# Shaping a minibinder for a Helicobacter pylori exonuclease domain

The target was the 5'-3' exonuclease alpha-helical arch N-terminal domain-containing protein from Helicobacter pylori.

Target sequence: MDIDCVIPNIVRRLLSNKTLPKRFAAYSLQEVGIIFLTTQILSIMRKTRCSKTLFFITRGRESFRYQLCDHYKQKRHQFDEDFRSLLKALKIALVEKYPLKKGAKIQGEHCFEYEADDIISFYKKKDPNNYVIASMDKDILYSNRGSHFNLKTNAFLM

Starting minibinder: MFDKSQEKFALEVLFDVLQMLKKLLENSGDYLSDEEKEEAEELIESIKYVIEAYKKGKVSIDSMYDLIDAFNEFFYELIDS

Here is the predicted structure of the unmutated complex.
Amino acid sequence: MDIDCVIPNIVRRLLSNKTLPKRFAAYSLQEVGIIFLTTQILSIMRKTRCSKTLFFITRGRESFRYQLCDHYKQKRHQFDEDFRSLLKALKIALVEKYPLKKGAKIQGEHCFEYEADDIISFYKKKDPNNYVIASMDKDILYSNRGSHFNLKTNAFLM
Amino acid sequence: MFDKSQEKFALEVLFDVLQMLKKLLENSGDYLSDEEKEEAEELIESIKYVIEAYKKGKVSIDSMYDLIDAFNEFFYELIDS
């Protein structure tokens, strides 16, 4: 599962709703985000008839893009800081809650040298009958044989 | 078919959802519509029922996933409002 596109979309929704922090005052946005990510993963597992999920999170390049966009700071600076902070917090917390562990239903890891979509393609190519590949990238979905799940359309294709 | 360990995992997730929904109703009464409150209360009661039914060995995994999916729909509507 390439979760790199799912987490930023959830972070944007959580930060864009101004009443959400007041509704969930007993919880941090990080805690809410982890519960929601967990239930999303379970929903995908149900739709694909999978008993387990292996997810990957690409790390390393988010801060570089913010440095290049400095000229738009005045109106978006606080949101961009909050977005980057919560995004990093959710990426770390999801792997801390669901580390690589034999027999775990949800497990994953960080990718520092490779992108998540390259790693999921490697697993699918090695064992195409035992993996459903989940991605938003059509090139990743079409370049691999067998069943896949489109994270953009929420469509399972056998 | 899902196994017993998958039922237990799904139930643990539903317990976390239950605690969050209870806190939502306790702390956010002025920030929820009447419709949102009713939907949250229905989810809470349904989750409580499934937890009790699991203790008696009478719950199906499909019932747990139905509630997980219902929560996802509720939460999407909540964060988009």

All structures and effects described here were computed, and none was confirmed by experiment.

## The binder's helices and the target's Phe24 patch

Step 1 made the binder swaps Phe9Trp, Met20Trp and Tyr65Val. Phe9 had rested on the target's Leu42, Tyr98, Lys105 and Ile106, Met20 on its Phe24, Tyr27, Val32 and Ile35, and Tyr65 on its Leu42 and Arg46. According to the prediction, the binder became far worse at holding the target, so the start remained the working design. No reliable pose emerged; the tryptophans may have crowded their sites while valine left a gap.

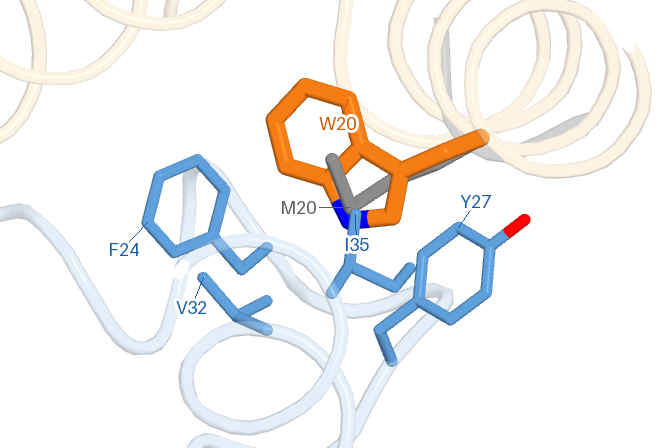
Met20Trp beside the target's Phe24, Tyr27, Val32 and Ile35, with the old side chain gray, the new one orange and target residues blue. Each close-up shows one of several predicted models, with close polar atoms joined by dashes; the description keeps to bonds found in a majority of the models.

Step 2 paired Val17His with Phe75Ala. Val17 had grazed the target's Ile35 and Thr39, while Phe75 lay against its Leu14, Phe24, Val32 and Phe36. The result was a large predicted loss of affinity, and the pair was dropped. The binder could not be placed with confidence. Alanine probably left a hydrophobic patch uncovered, though the polar histidine may also have hurt.

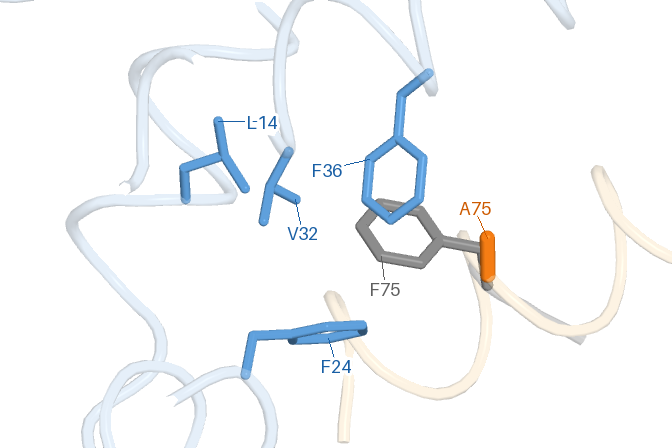
Phe75Ala with the target's Leu14, Phe24, Val32 and Phe36.

Step 3 combined Asn27Phe, Tyr65Glu and Leu78Gln. Asn27 had brushed the target's Lys22 and Ala26, Tyr65 covered its Leu42 and Arg46, and Leu78 leaned on its Arg23 and Phe24. Predicted binding worsened sharply, and nothing was kept. Phe27 found no stable partner, Glu65 lost Leu42, and Gln78 traded packing for a side-chain hydrogen bond to Arg23. Lost nonpolar contact was a plausible cause.

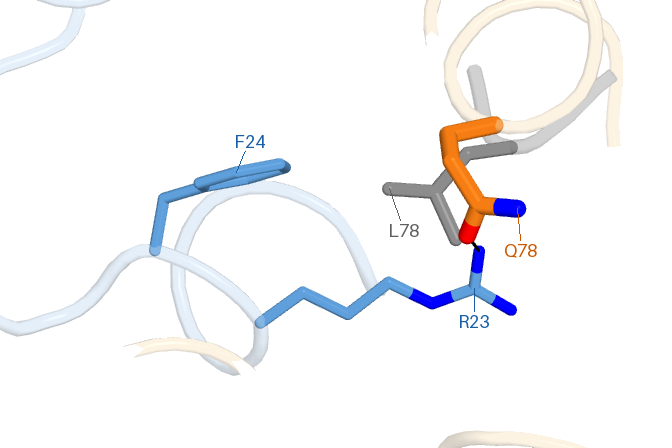
Leu78Gln with the target's Arg23 and Phe24.

Step 4 tried Leu24Gln and Phe75Met. Leu24 had touched the target's Arg23 and Phe24, next to the patch under Phe75. All told, the variant was predicted to bind more strongly, and it became the working design. Gln24 retained Phe24, Met75 held Phe24 and Phe36, and the binder's Phe71 and Ile79 reached the target's Ile35 and Phe36, respectively. Flexible methionine perhaps let helix 3 settle closer, although either swap could have been responsible.

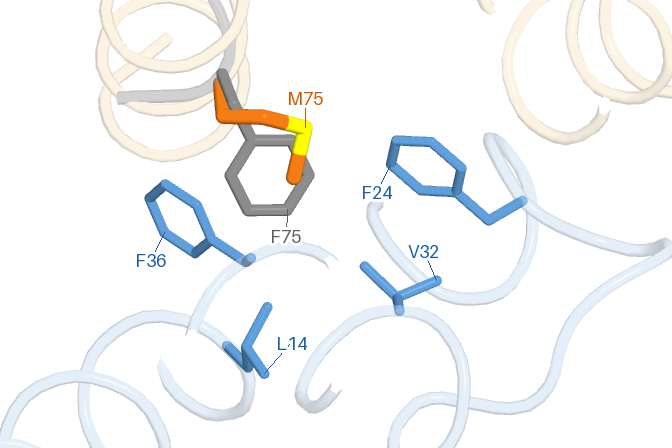
Phe75Met with the target's Leu14, Phe24, Val32 and Phe36.

Step 5 brought Ser5Ala, Met20Leu and Ile79Met. Ser5 had hydrogen-bonded to the target's Lys105, Met20 sat on its Phe24 patch, and Ile79 touched its Arg13, Leu20 and Phe36. The variant was expected to match the working design's affinity and was not adopted. Ala5 lost the hydrogen bond and the binder's Leu20 lost Val32, while Met79 added the target's Leu14, so small changes may have cancelled.

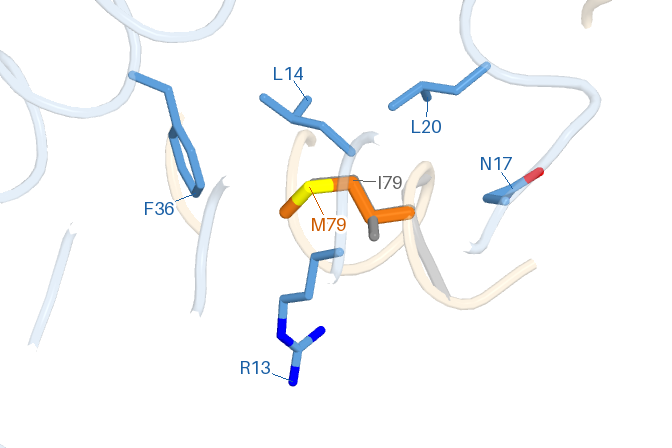
Ile79Met with the target's Arg13, Leu14, Asn17, Leu20 and Phe36.

Step 6 joined Tyr31Thr to Met75Glu. Tyr31 had lain along the target's Lys22 and Arg23, and Met75 on its Phe24 and Phe36. The predicted effect was weaker binding, so both were discarded. Thr31 added the target's Thr19 but lost a backbone hydrogen bond to Arg23, and Glu75 let go of Phe24. A carboxylate probably suited this aromatic surface poorly, because shedding its water is costly.

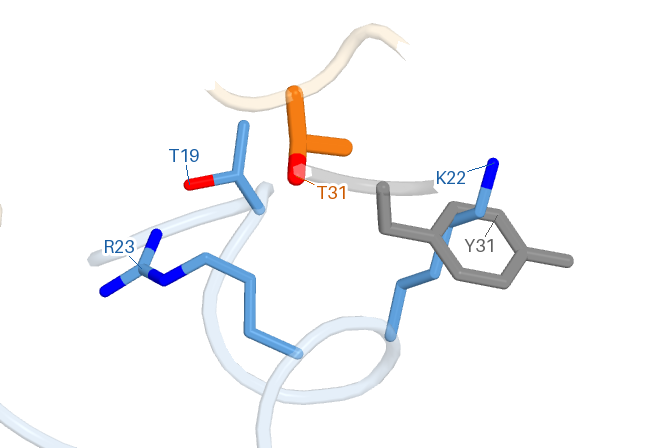
Tyr31Thr with the target's Thr19, Lys22 and Arg23.

## Polar contacts along helix 3 and its neighbors

Step 7 introduced Tyr31Phe, Glu36Leu and Asn72Asp. Tyr31 had touched the target's Lys22 and Arg23, Glu36 formed a salt bridge with that arginine, and Asn72 hydrogen-bonded to its Thr39 and Gln40. The prediction left the binder no better or worse at holding the target, and the working design stood. Phe31 stayed on Lys22, Leu36 lost the bridge, and Asp72 kept a bond to Thr39. The bridge seemed dispensable, perhaps because water competed for it.

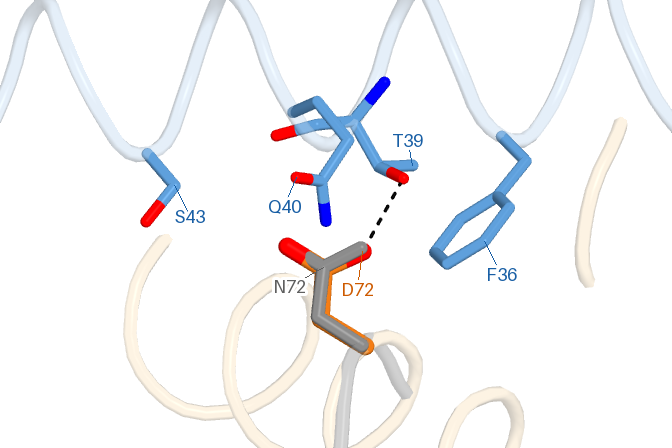
Asn72Asp with the target's Phe36, Thr39, Gln40 and Ser43.

Step 8 tested Asp16Glu, Asp69Glu and Ile79Met. Asp16 had paired with the target's Lys97, Asp69 with its Arg46 and Ser43, and Ile79 lay by its Arg13, Leu20 and Phe36. Predicted affinity came out level, and nothing was carried forward. Glu16 preserved its salt bridge, Glu69 kept only Ser43, and Met79 again reached the target's Leu14. The longer acids appeared tolerable.

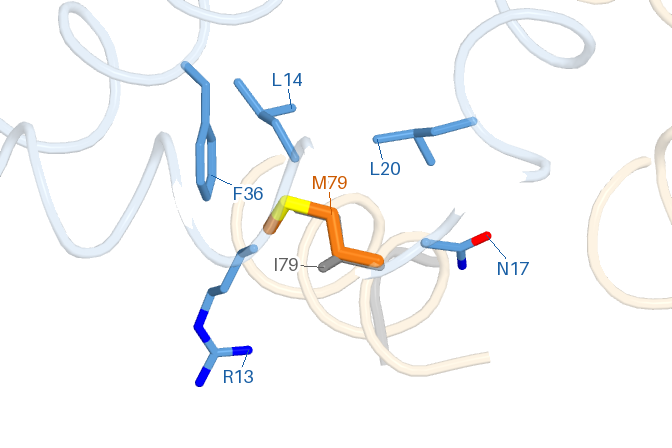
Ile79Met beside the target's Arg13, Leu14, Asn17, Leu20 and Phe36.

Step 9 grouped Phe9Leu, Asn27Tyr and Ile79Met. Phe9 had occupied the site by the target's Tyr98 and Ile106, Asn27 skimmed its Ala26, and Ile79 had the same neighbors as before. Modelled binding held steady, leaving the working design unchanged. Leu9 gave up only Tyr98, Tyr27 gained nothing, and Met79 added the target's Leu14. Position 9 apparently did not need a ring.

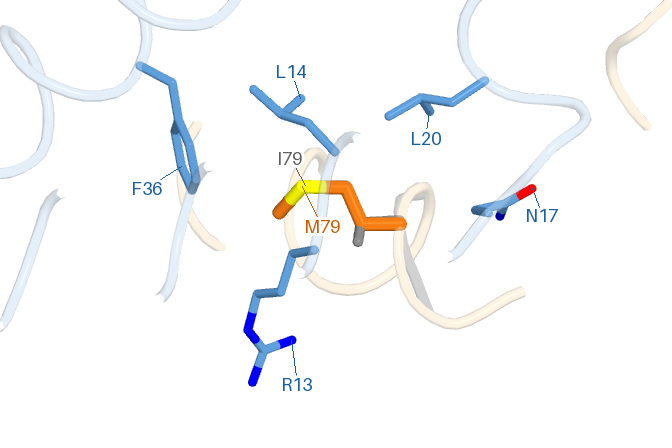
Ile79Met among the target's Arg13, Leu14, Asn17, Leu20 and Phe36.

Step 10 made Gln24Lys and Asp69His. Gln24 had rested on the target's Phe24, and Asp69 bonded to its Ser43 and Arg46. Overall, the variant was predicted to bind far more weakly and was set aside. No dependable pose remained. Adding a positive charge near the target's Lys22 and Arg23 and removing an acid beside its Arg46 could both have hurt.

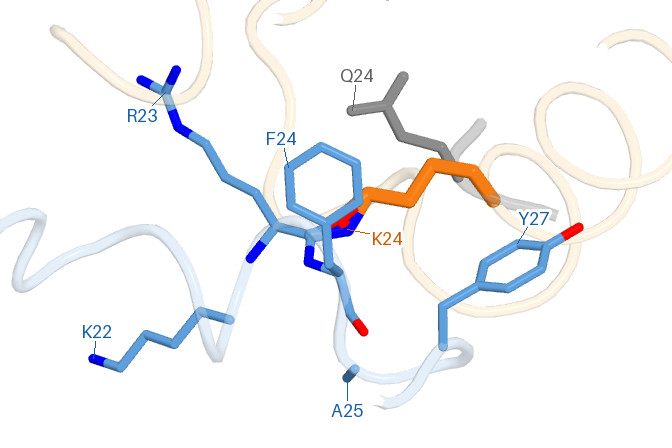
Gln24Lys with the target's Lys22, Arg23, Phe24, Ala25 and Tyr27.

## Helix 1 and the N-terminal loop

Step 11 combined Gln6Leu, Met20Leu and Phe74Tyr. Gln6 had touched the target's Ser51, Met20 its Phe24 patch, and Phe74 nothing consistently. The variant was expected to gain affinity and became the working design. Leu6 added the target's Lys105, the binder's Leu20 kept Phe24, Tyr27 and Ile35, and Tyr74 stayed clear of the target. Since Met20Leu had appeared in a neutral step, leucine against the lysine's hydrocarbon stem was an attractive but unproven explanation.

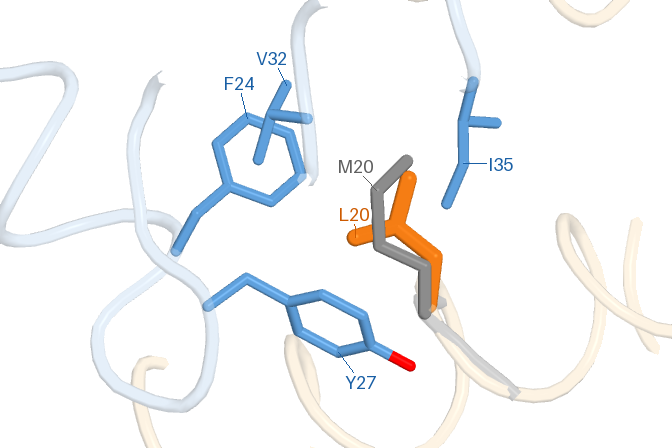
Met20Leu with the target's Phe24, Tyr27, Val32 and Ile35.

Step 12 tried Asp16Pro, Tyr49Val and Ile79Met. Asp16 had bridged to the target's Lys97, Tyr49 had no lasting target contact, and Ile79 both packed and made a backbone hydrogen bond to the target's Asn17. Computed binding was neither stronger nor weaker, and the swaps were dropped. Val49 stayed off the interface, Met79 lost the Asn17 bond, and Pro16 exchanged the bridge for packing on the target's Ile35, possibly an even trade.

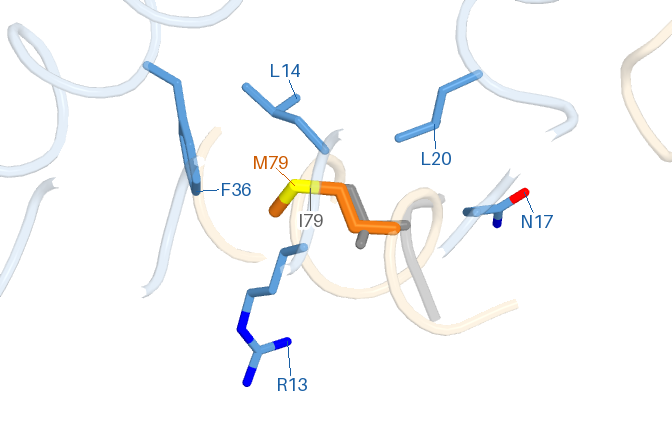
Ile79Met near the target's Arg13, Leu14, Asn17, Leu20 and Phe36.

Step 13 brought Leu20Phe, Asp66Glu and Asn72Gln. The binder's Leu20 had sat on the target's Phe24 patch, Asp66 paired with its Arg46, and Asn72 bonded to its Thr39 and Gln40. According to the prediction, the binder held the target less well, so none was kept. Phe20 reached Val32 but lost a backbone bond to Tyr27, Glu66 hardly met Arg46, and Gln72 bonded to Thr39 and the Phe36 backbone. The larger side chains may have nudged the helices out of place.

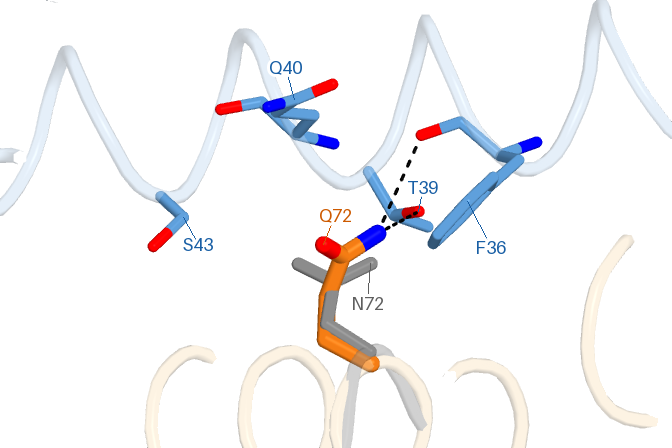
Asn72Gln with the target's Phe36, Thr39, Gln40 and Ser43.

Step 14 made Phe2Asp, Phe9Val and Ile79Met. Phe2 had no regular partner, Phe9 touched the target's Leu42, Tyr98, Lys105 and Ile106, and Ile79 its Arg13, Leu20 and Phe36. The outcome was a predicted affinity gain, giving a new working design. Asp2 settled on the target's Lys101 and Ala104, with a backbone-to-backbone hydrogen bond to Lys102. The binder's Lys4 made a backbone bond to Lys105 as Asp3 lost its bridge there. Val9 kept Lys105 and Ile106, and Met79 matched the old contacts. The acid and the smaller valine may together have let the N-terminus dock on this lysine-rich loop.

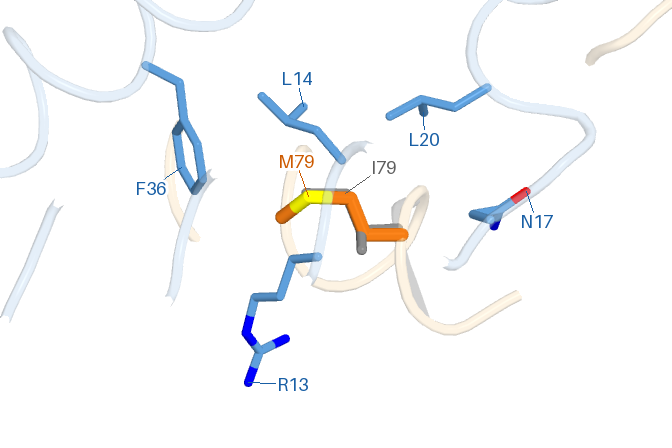
Ile79Met alongside the target's Arg13, Leu14, Asn17, Leu20 and Phe36.

Step 15 tested Met1Tyr, Glu36Gln and Leu78Gln. Met1 had grazed the target's Lys101 loop, Glu36 paired with its Arg23, and Leu78 touched its Phe24. Predicted binding held, and the working design stayed. Tyr1 packed on Lys102 and Gly103, Gln36 lost the bridge, and Gln78 left Phe24 but kept its backbone bonds. This tolerance suggested that Leu78Gln was not the main problem in step 3.

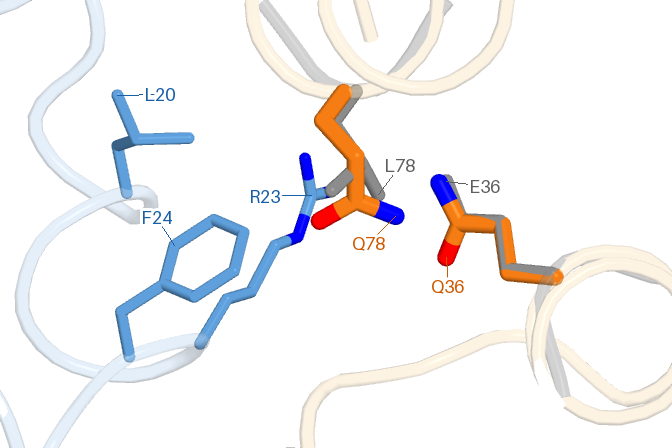
Leu78Gln and Glu36Gln with the target's Leu20, Arg23 and Phe24.

## The target's Arg46 and the binder's ends

Step 16 combined Asp16Pro, Tyr65Lys and Ser81Ile. Asp16 had met the target's Ile35 and Lys97, Tyr65 its Leu42 and Arg46, and Ser81 its Asn17 and Arg23. On balance, the variant was predicted to bind much more weakly and was discarded. Pro16 lost Lys97, Lys65 lost Leu42, Ile81 lost Arg23, and the binder's Asp2 came away from the target. Proline had been tolerated earlier, so lysine in place of a ring beside Arg46 was a likelier culprit.

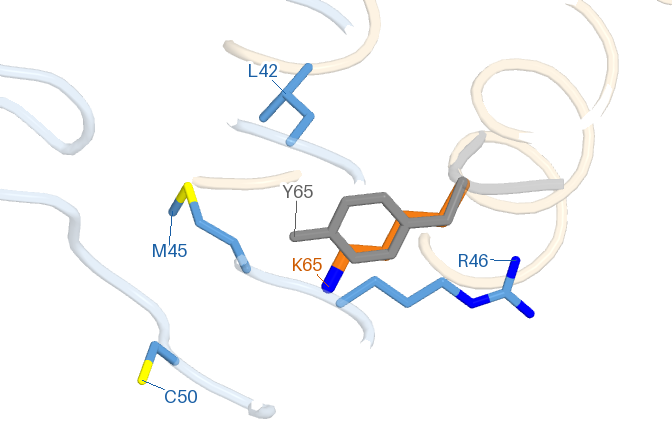
Tyr65Lys with the target's Leu42, Met45, Arg46 and Cys50.

Step 17 tried Asp16Glu, Asp69Glu and Leu78Val. The aspartates had bridged to the target's Lys97 and Arg46, respectively, and Leu78 touched its Phe24. The variant was expected to keep the same affinity and was not adopted. Glu16 held its contacts, Glu69 only skimmed Ser43 and Arg46, and Val78 packed on Arg23 instead. The binder's Asp66 may have sufficed to partner Arg46.

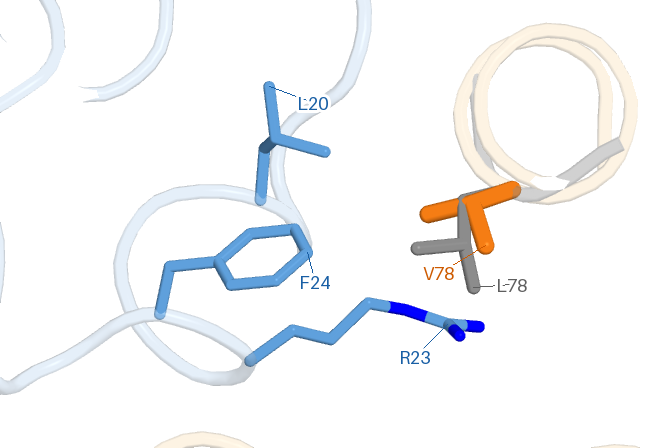
Leu78Val with the target's Leu20, Arg23 and Phe24.

Step 18 introduced Tyr65His, Phe71Tyr and Met75Arg. Tyr65 had covered the target's Leu42 and Arg46, Phe71 its Ile35, Phe36 and Thr39, and Met75 its Phe24 and Phe36. The predicted effect was far weaker binding, and all were dropped. His65 kept its packing but lost a backbone bond to Arg46, Tyr71 and Arg75 retained only Phe36, and the N-terminal backbone bonds disappeared. Polar groups probably fitted this hydrophobic stretch badly.

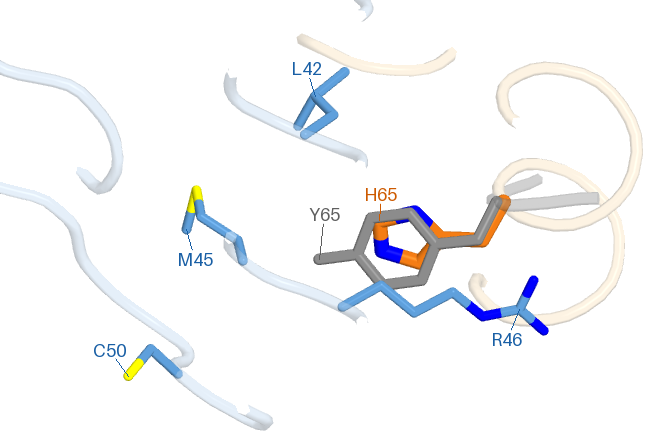
Tyr65His with the target's Leu42, Met45, Arg46 and Cys50.

Step 19 made Asp2Tyr, Ser5Tyr and Asp66Glu. Asp2 had held the target's Lys101 loop, Ser5 brushed its Lys105, and Asp66 paired with its Arg46. The prediction made the binder worse at holding the target, so the working design stood. Tyr5 packed on Lys105, but Tyr2 had no lasting contact and Glu66 scarcely reached Arg46. Loosening either attachment could have explained the loss.

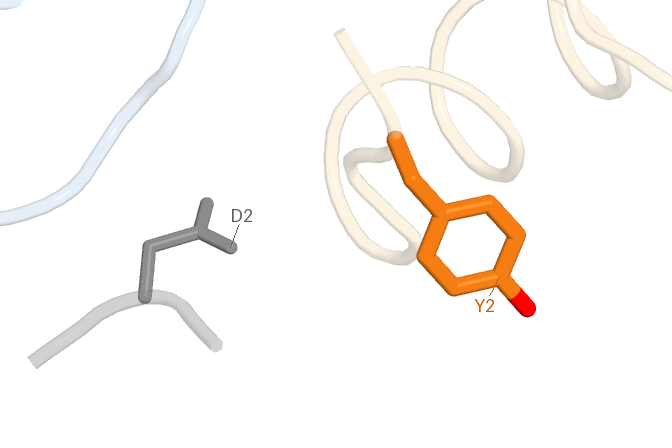
Asp2Tyr, with the old binder laid onto the new pose and no target residue close enough to be drawn.

## The whole interface

The best design came from step 14, with a confident pose and far stronger predicted binding than the start. It carried Phe2Asp, Gln6Leu, Phe9Val, Met20Leu, Leu24Gln, Phe74Tyr, Phe75Met and Ile79Met.

Final sequence: MDDKSLEKVALEVLFDVLQLLKKQLENSGDYLSDEEKEEAEELIESIKYVIEAYKKGKVSIDSMYDLIDAFNEYMYELMDS

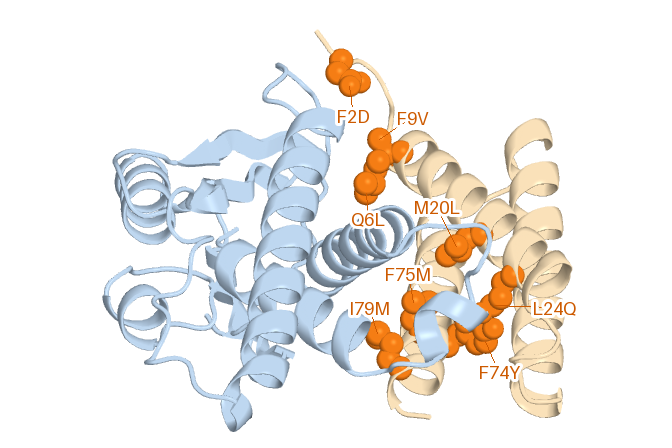
The final complex, with the target pale blue, the binder pale orange and side chains that differ from the start as orange spheres.

Because swaps always came in groups, each preference remained an inference. The predictions favored nonpolar cover for the target's Phe24, Ile35 and Phe36, supplied by the binder's Leu20, Phe71 and Met75, with neutral Gln24 alongside. Aromatic residues at binder position 20, alanine or charges at 75, and lysine at 24 appeared only in poorer designs.

Around the target's Leu42 and Arg46, the predictions favored Tyr65, every replacement of which accompanied a large predicted loss, together with the short Asp66 and an acid at 69. By the target's Thr39, asparagine or aspartate suited binder position 72. Against the target's lysine-rich loop, the predictions favored Asp2, Leu6 and a modest aliphatic residue at 9, avoiding rings at 2 and tryptophan at 9. Binder positions 16, 36, 78 and 79 seemed more forgiving.